# Minibinder design against integration host factor subunit alpha

The target was integration host factor subunit alpha from Pseudomonadota.

Target sequence: MGKSVIRADLAESIYQQIGLSRSESADIVATILEEVSLSLEKGETVKISSFGSFSVRSKSERIGRNPKTGQEVPITPRRVLSFRPSHILRDRLNDD

Starting binder: SKELIEETLEILREQAGKLSPEIAEMIEKLIEEYEETGEINEILIYKIAQALDDEIDESDEEEEENIEKAMIILLVVLALN

Modelled complex:
């Protein structure tokens, strides 16, 4: 599995023995970040097995209170990212 | 794949400068552990992601954007791992 991929890379890569250049890596990561951002903006959930999920939720419109003045202020709805851990991960949580 | 993880961690390090000091410290610890062991500590990623999720409800719009970018970067680290 991993060895087969590595052997193919070596056989092809007389020019690429040290892996990707910094520039190639930066371009690929930027593309991945953009694709993930667009997926989440569409409201799709990204689930990581045994870890949790990342999704978009709405902050509800509600009436807050300015603590300095006591004046009621509206909190407008906004879409934010949310993380929800799996129960498996929560059971393995430690302080390290 | 290690080259991609390392590039993503550098982006995360830069993003840490825009986050609370407590979260930035956890991000530095994650990167230091990777540099020492070659492995991503997923428990620490969970702690960082949970801290980001806790802060986002009380954040203004600029802070929300910084937090959301950090969440996306962490997600990419997990996906590459």
């Amino acid at each position: 599995m991993g060895k087969s991929v590595i052997r193919a890379d070596l056989a092809e890569s007389i020019y690429q023995q040290i892996g990707l250049s910094r520039s190639e890596s930066a371009d690929i990561v930027a593309t991945i970040l953009e694709e993930v951002s667009l997926s989440l903006e569409k409201g799709e959930t990204v689930k990581i097995s045994s870890f949790g999920s990342f999704s978009v939720r709405s902050k509800s419109e509600r009436i807050g209170r300015n603590p300095k003045t006591g004046q009621e202020v509206p909190i407008t709805p906004r879409r934010v990212l949310s993380f929800r851990p799996s129960h498996i991960l929560r059971d393995r949580l430690n302080d390290d | 794949s290690k080259e991609l993880i390392e590039e993503t961690l550098e982006i995360l390090r830069e993003q840490a400068g825009k986050l609370s000091p407590e979260i930035a410290e956890m991000i530095e610890k994650l990167i230091e552990e990777y540099e020492e062991t070659g492995e991503i500590n997923e428990i620490l990623i969970y702690k960082i992601a949970q801290a980001l999720d806790d802060e986002i409800d009380e954040s203004d719009e600029e802070e929300e954007e910084n937090i959301e970018k950090a969440m996306i970067i962490l997600l990419v680290v997990l996906a590459l791992n």

All structures and binding outcomes here are computational predictions, and none has been measured.

## 1. E7->I

The E7->I variant showed better predicted binding and became the parent, the design on which further mutations were made. E7, in the binder's first helix, had lain against target S25, A26 and V29. Isoleucine kept those contacts and added target R22, which also gained a salt bridge to binder E10. A branched hydrocarbon probably suited the nonpolar A26 and V29 better than a carboxylate did.

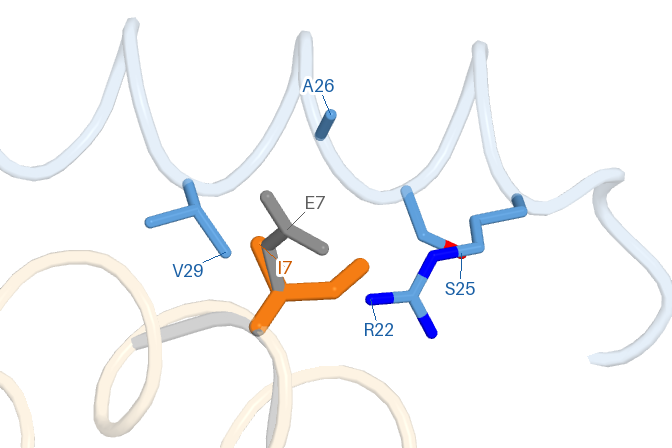
E7->I beside target R22, S25, A26 and V29, with the old binder laid onto the new pose and the old side chain gray, the new one orange and target residues blue. Throughout, dashed lines are the polar contacts of just the one model drawn; the text goes by what most predictions agree on, which may be fewer bonds.

## 2. L4->G, E42->K and L78->Y

Under L4->G, E42->K and L78->Y, predicted binding was severely impaired, and the binder could not be placed reliably. Glycine removed a side chain that had covered target I14, S25, I28 and V29. Lysine reversed the charge that had paired with target R92, and tyrosine added bulk beside target F51. Any of these could have been responsible, and none was kept.

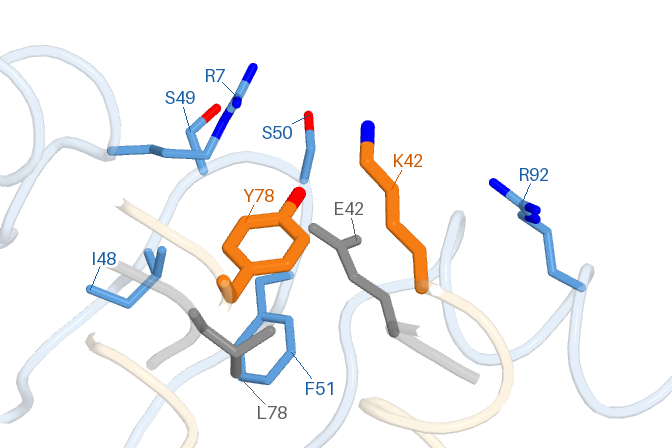
L78->Y and E42->K with target R7, I48, S49, S50, F51 and R92.

## 3. L4->M

With L4->M, the binder's affinity was expected to hold steady. Methionine touched the same target residues as leucine: I14, S25, I28 and V29. This mostly hydrophobic patch apparently accepted either nonpolar side chain, and the parent retained L4.

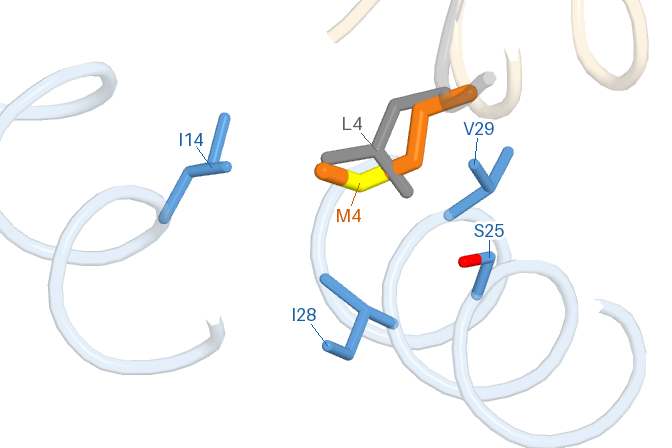
L4->M with target I14, S25, I28 and V29.

## 4. S20->E and I56->Y

Together, S20->E and I56->Y greatly weakened the modelled interaction, leaving no trustworthy binding arrangement. Binder S20 sat in a loop with no consistent target contact. I56, in helix 3, had rested on target V80 and made a backbone hydrogen bond to target K59. A large ring may have disturbed that fit, although the mutations were not separated. Both were dropped.

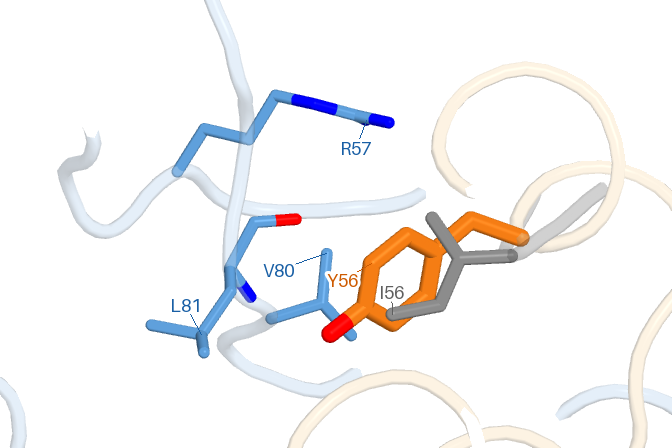
I56->Y with target R57, V80 and L81, the variant laid onto the parent's pose.

## 5. K18->W and D53->N

For K18->W with D53->N, the prediction was enhanced binding, and both entered the parent. Position 18, in helix 1, had no lasting target contact with either residue. In helix 3, N53 kept the aspartate's hydrogen bond to the backbone of target F83 and lay against that residue, but lost the bond to target S82. These contacts did not clearly explain the gain, and neither mutation could be credited alone.

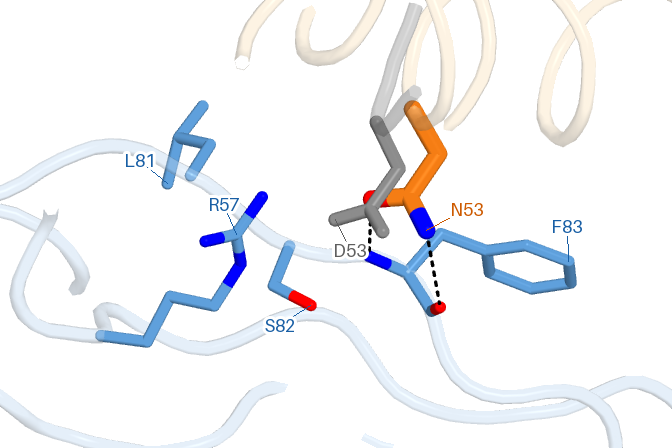
D53->N with target R57, L81, S82 and F83.

## 6. Y46->I

The Y46->I variant showed poorer predicted binding and was discarded. From helix 3, the tyrosine had spanned target F51, F83, P85, L89 and L93. Isoleucine reached all but P85, and binder I43 also lost touch with target L93. The broad aromatic ring probably filled this hydrophobic surface more completely than a shorter, branched side chain could.

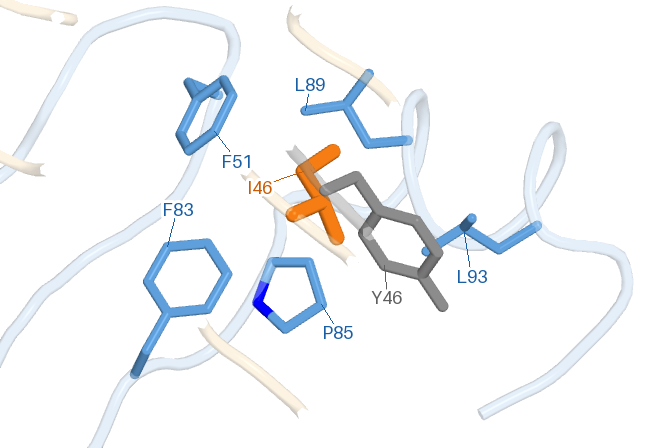
Y46->I with target F51, F83, P85, L89 and L93.

## 7. E68->Y

Under E68->Y, computed binding was badly impaired and no dependable complex emerged, so E68 stayed. This helix 4 glutamate had leaned on target L81 and hydrogen-bonded to its backbone. A carboxylate is a good acceptor for an exposed backbone NH, and the bulkier tyrosine probably could not reproduce that geometry.

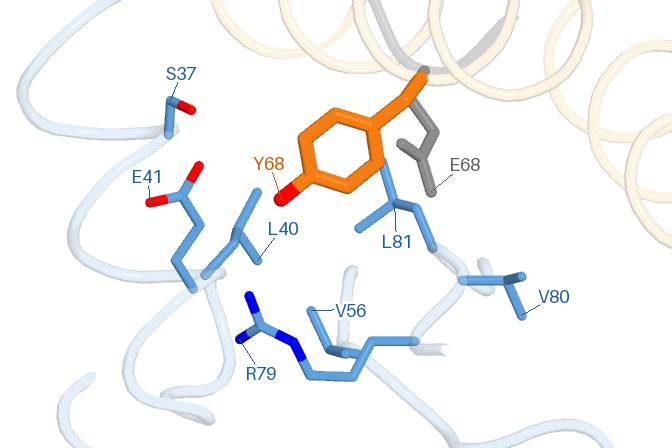
E68->Y with target S37, L40, E41, V56, R79, V80 and L81.

## 8. I7->E, N53->E and L75->A

With I7->E, N53->E and L75->A, affinity was predicted to fall steeply, and the binder's position became uncertain. The first mutation undid step 1, and the second put a longer, charged residue beside target F83. The third shortened a helix 4 leucine that had contacted target V36, V46, I48 and F54. This step alone could not apportion the loss, and the parent stood.

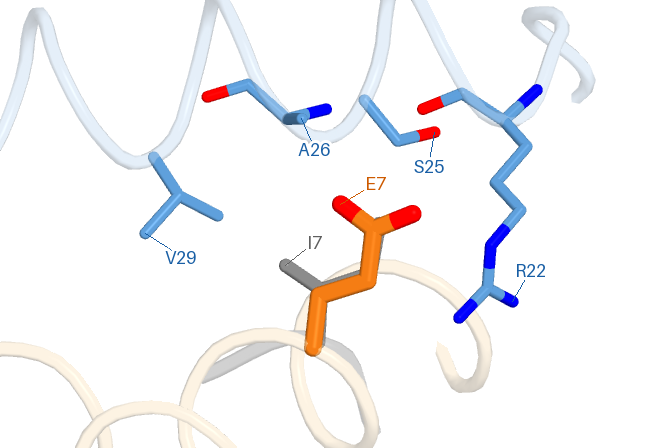
I7->E with target R22, S25, A26 and V29.

## 9. N53->E

On its own, N53->E left the modelled interaction essentially unchanged. Glutamate kept the hydrogen bond to the target F83 backbone and added one to S82, plus a salt bridge to target R57. Meanwhile, binder A49 lost contact with F83. The extra polar contacts brought no net benefit, perhaps because charged groups give up favorable hydration to form them. N53 was retained.

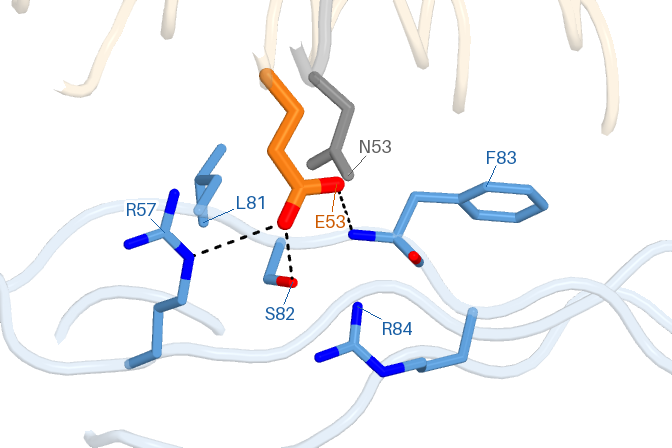
N53->E with target R57, L81, S82, F83 and R84.

## 10. E3->L and L78->Y

For E3->L with L78->Y, the prediction was sharply reduced binding, and neither was adopted. L3 added target R22 to the existing S25 contact. Y78 touched target I48 and F51, as the leucine had, while binder Y46 lost F51. The contacts explained little of so large a drop. L78->Y had also featured in step 2, which hinted at crowding near F51, but it was never tested alone.

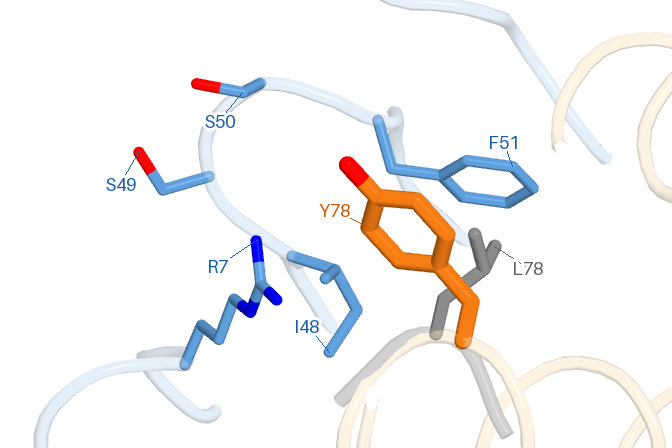
L78->Y with target R7, I48, S49, S50 and F51.

## 11. L75->A

The L75->A variant showed about the same predicted binding, so the parent kept its leucine. Alanine gave up target V36, V46 and I48 and held only F54, which binder M71 now also reached. Despite its many neighbors, the leucine appeared dispensable. With step 9, this suggested that the loss in step 8 came from I7->E or from combining the mutations.

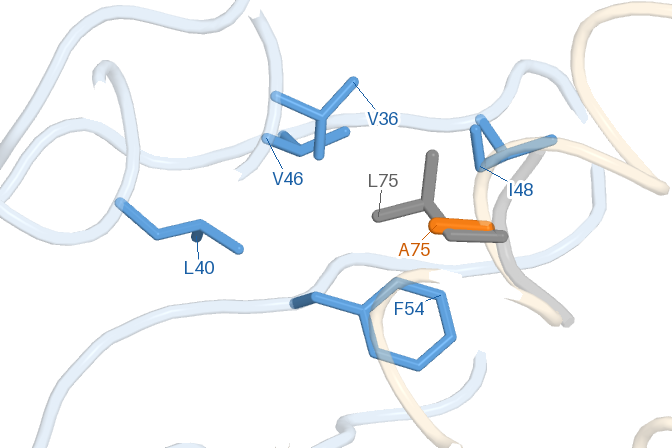
L75->A with target V36, L40, V46, I48 and F54.

## 12. N53->S and M71->F

Under N53->S and M71->F, predicted binding was impaired, and the pair was set aside. S53 only grazed target R57, S82 and F83, losing the hydrogen bond to the F83 backbone. In helix 4, F71 kept target L81 and added F54. Serine may have been too short to make the bond shared by aspartate, asparagine and glutamate, though its effect was not isolated.

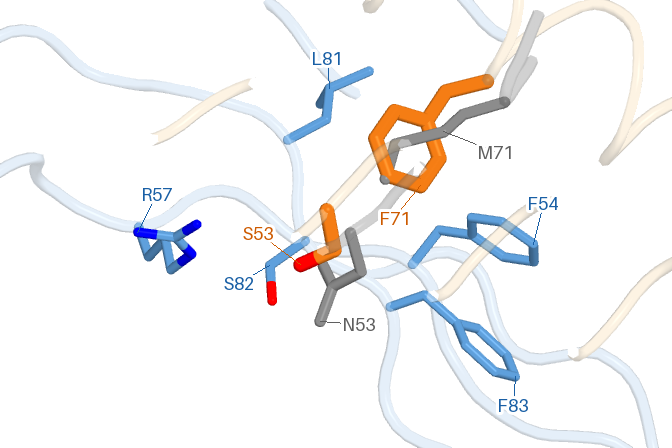
N53->S and M71->F with target F54, R57, L81, S82 and F83.

## 13. I11->Y and E64->W

With I11->Y and E64->W, affinity was expected to drop substantially, and neither was carried forward. Y11 sat more firmly on target V29 and L33 than isoleucine had. W64, however, merely brushed target R79, giving up the glutamate's salt bridges to target K59 and R78 and its contact with V80. Backbone hydrogen bonds from binder S59 to target K59 and from binder E68 to target L81 also disappeared. Disruption of this polar network was the likelier cause.

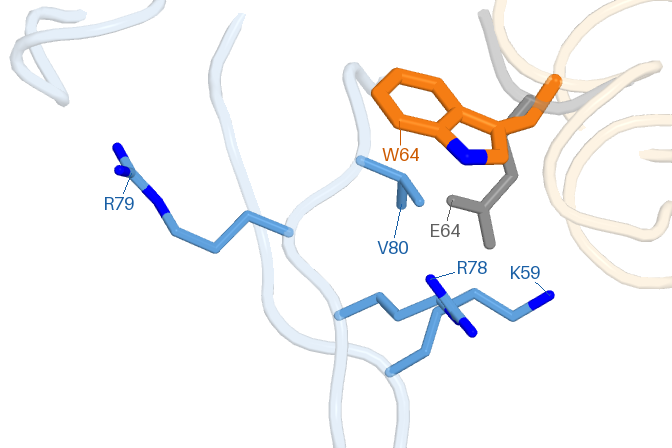
E64->W with target K59, R78, R79 and V80.

## 14. A49->L

A49->L greatly strengthened the modelled interaction and gave the new parent. The helix 3 alanine had touched only target F83, whereas leucine reached F51, F54 and F83. Binder M71 and L78 also gained contacts with this aromatic cluster, although I72 and L75 lost target V36 and I48, respectively. Leucine most likely filled a hydrophobic space that alanine had left open.

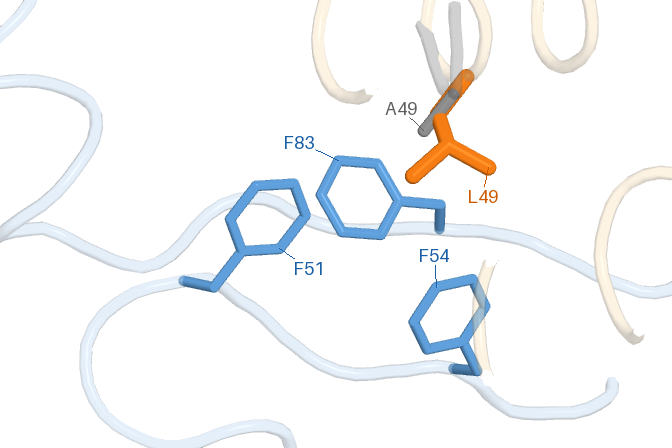
A49->L with target F51, F54 and F83.

## 15. I45->R and D57->E

For I45->R with D57->E, the prediction was much reduced binding, so the parent was unchanged. E57 kept the salt bridge to target R57 and added both a salt bridge and a backbone hydrogen bond to target R62. R45 still touched target F51, but binder E42 no longer did. Placing a charge at the edge of the aromatic cluster may have outweighed the new bonds, though neither mutation was tested separately.

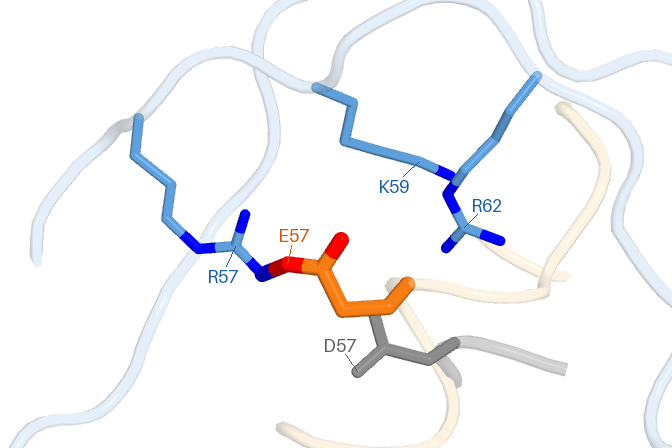
D57->E with target R57, K59 and R62.

## 16. I7->S, L49->M and I72->L

The variant with I7->S, L49->M and I72->L showed far poorer predicted binding, had no well-defined placement and was abandoned. Serine removed nonpolar bulk from target A26 and V29, and methionine replaced the leucine among the target's phenylalanines. L72 changed the branching of a helix 4 residue that had met target S37, L40 and L81. With three packing sites altered at once, the cause remained open.

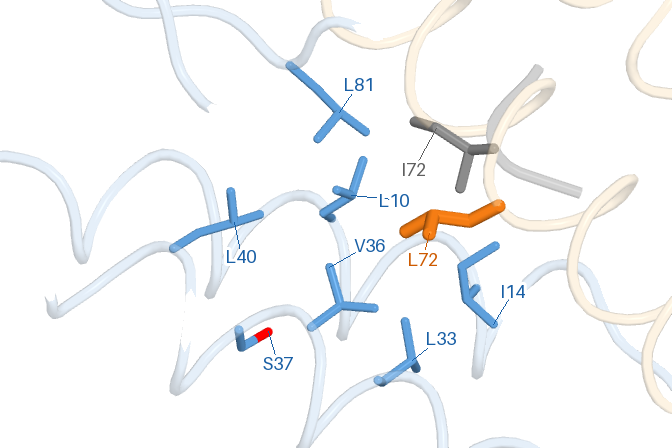
I72->L with target L10, I14, L33, V36, S37, L40 and L81.

## 17. E3->A, L75->A and A79->I

Under E3->A, L75->A and A79->I, predicted binding improved, and all three joined the parent. Position 3 only skimmed target S25 before and after. A75 kept target F54 but gave up V36 and V46, while binder I72 regained V36. Near the end of helix 4, I79 made firm contact with target I48, which alanine had hardly reached. Since L75->A had been neutral in an earlier parent, this new hydrophobic contact was a plausible, but unisolated, source of the gain.

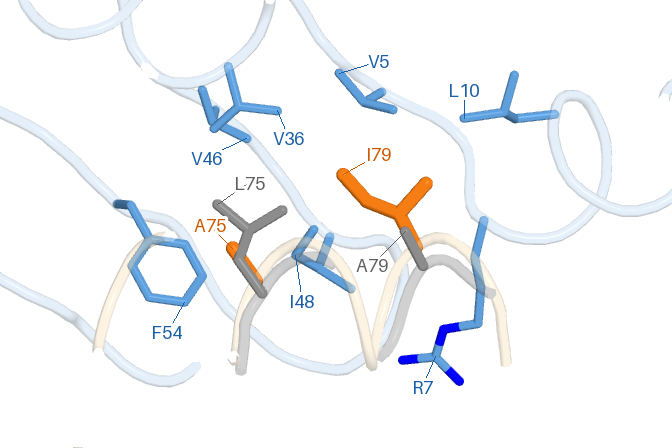
L75->A and A79->I with target V5, R7, L10, V36, V46, I48 and F54.

## 18. I11->K

With I11->K, affinity was predicted to stay level, and I11 was kept. Lysine lay along target V29 and L33, presumably through its hydrocarbon stem, where isoleucine had made only glancing contact. Elsewhere, the salt bridge from binder E42 to target R92 was lost. Position 11 seemed peripheral enough to tolerate a charge.

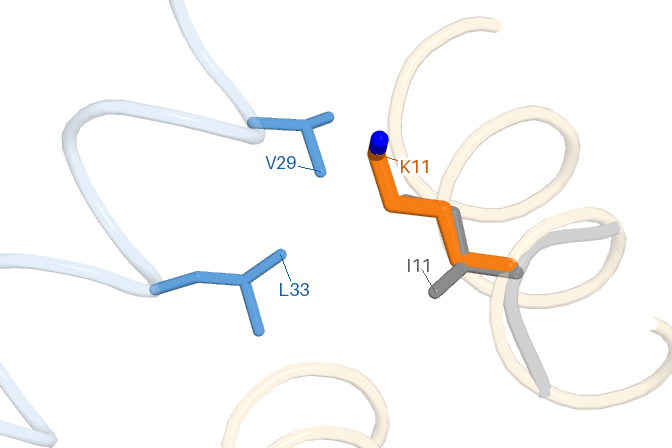
I11->K with target V29 and L33.

## 19. M71->F

M71->F had no appreciable effect on the modelled interaction and was not adopted. The ring kept target L81 and S82 and exchanged F83 for F54, apparently an even trade. This pointed toward N53->S as the liability in step 12, although the parent had changed since then.

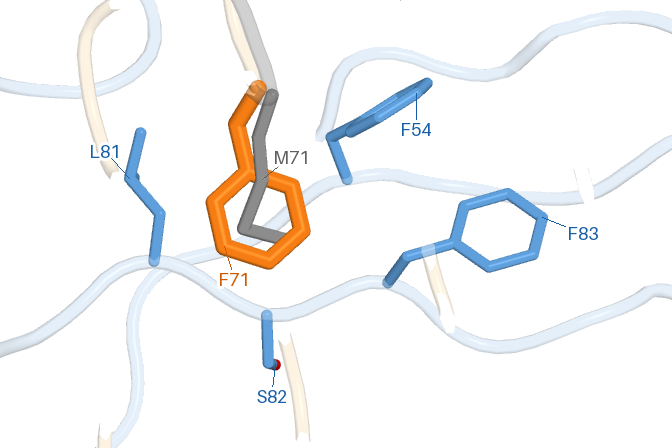
M71->F with target F54, L81, S82 and F83.

## Final design and target preferences

The best design came from step 17 and carried E3->A, E7->I, K18->W, A49->L, D53->N, L75->A and A79->I. Its interface was confidently modelled, and its predicted binding was far better than the starting binder's.

Final binder: SKALIEITLEILREQAGWLSPEIAEMIEKLIEEYEETGEINEILIYKILQALNDEIDESDEEEEENIEKAMIILAVVLILN

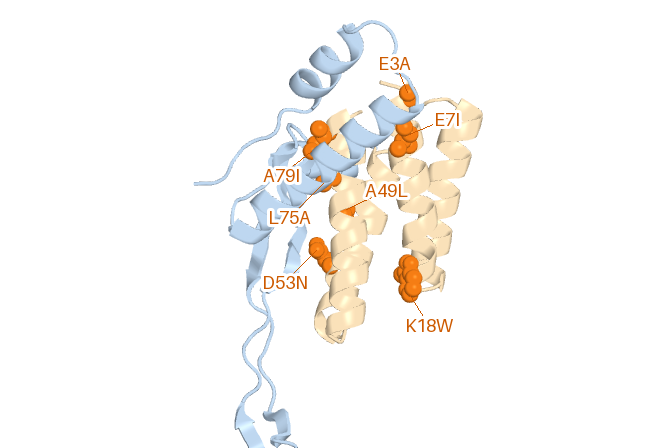
The final complex, with the target pale blue, the binder pale orange and side chains that differ from the start as orange spheres.

The predictions favored well-fitted hydrophobic side chains, above all leucine at binder position 49 among target F51, F54 and F83. They also favored tyrosine over isoleucine at 46, reaching target P85, and isoleucine over glutamate at 7, beside target A26 and V29. Leucine or methionine served at 4 and methionine or phenylalanine at 71. Binder I45, I72, L78 and I79 extended the nonpolar face, on less direct evidence, while position 75 could be small.

Along the target's strands, the predictions favored keeping specific polar partners. The clearest was binder E68, bonded to the target L81 backbone. Others were asparagine or glutamate at 53 for the target F83 backbone, and probably E64 near target K59 and R78.

The main mutations to avoid were Y46->I and E68->Y, each predicted to weaken binding on its own. Aromatic residues at binder positions 56, 64 and 78, arginine at 45 and serine at 53 were suspect, though seen only in combinations. Extra salt bridges did not by themselves ensure better predicted binding.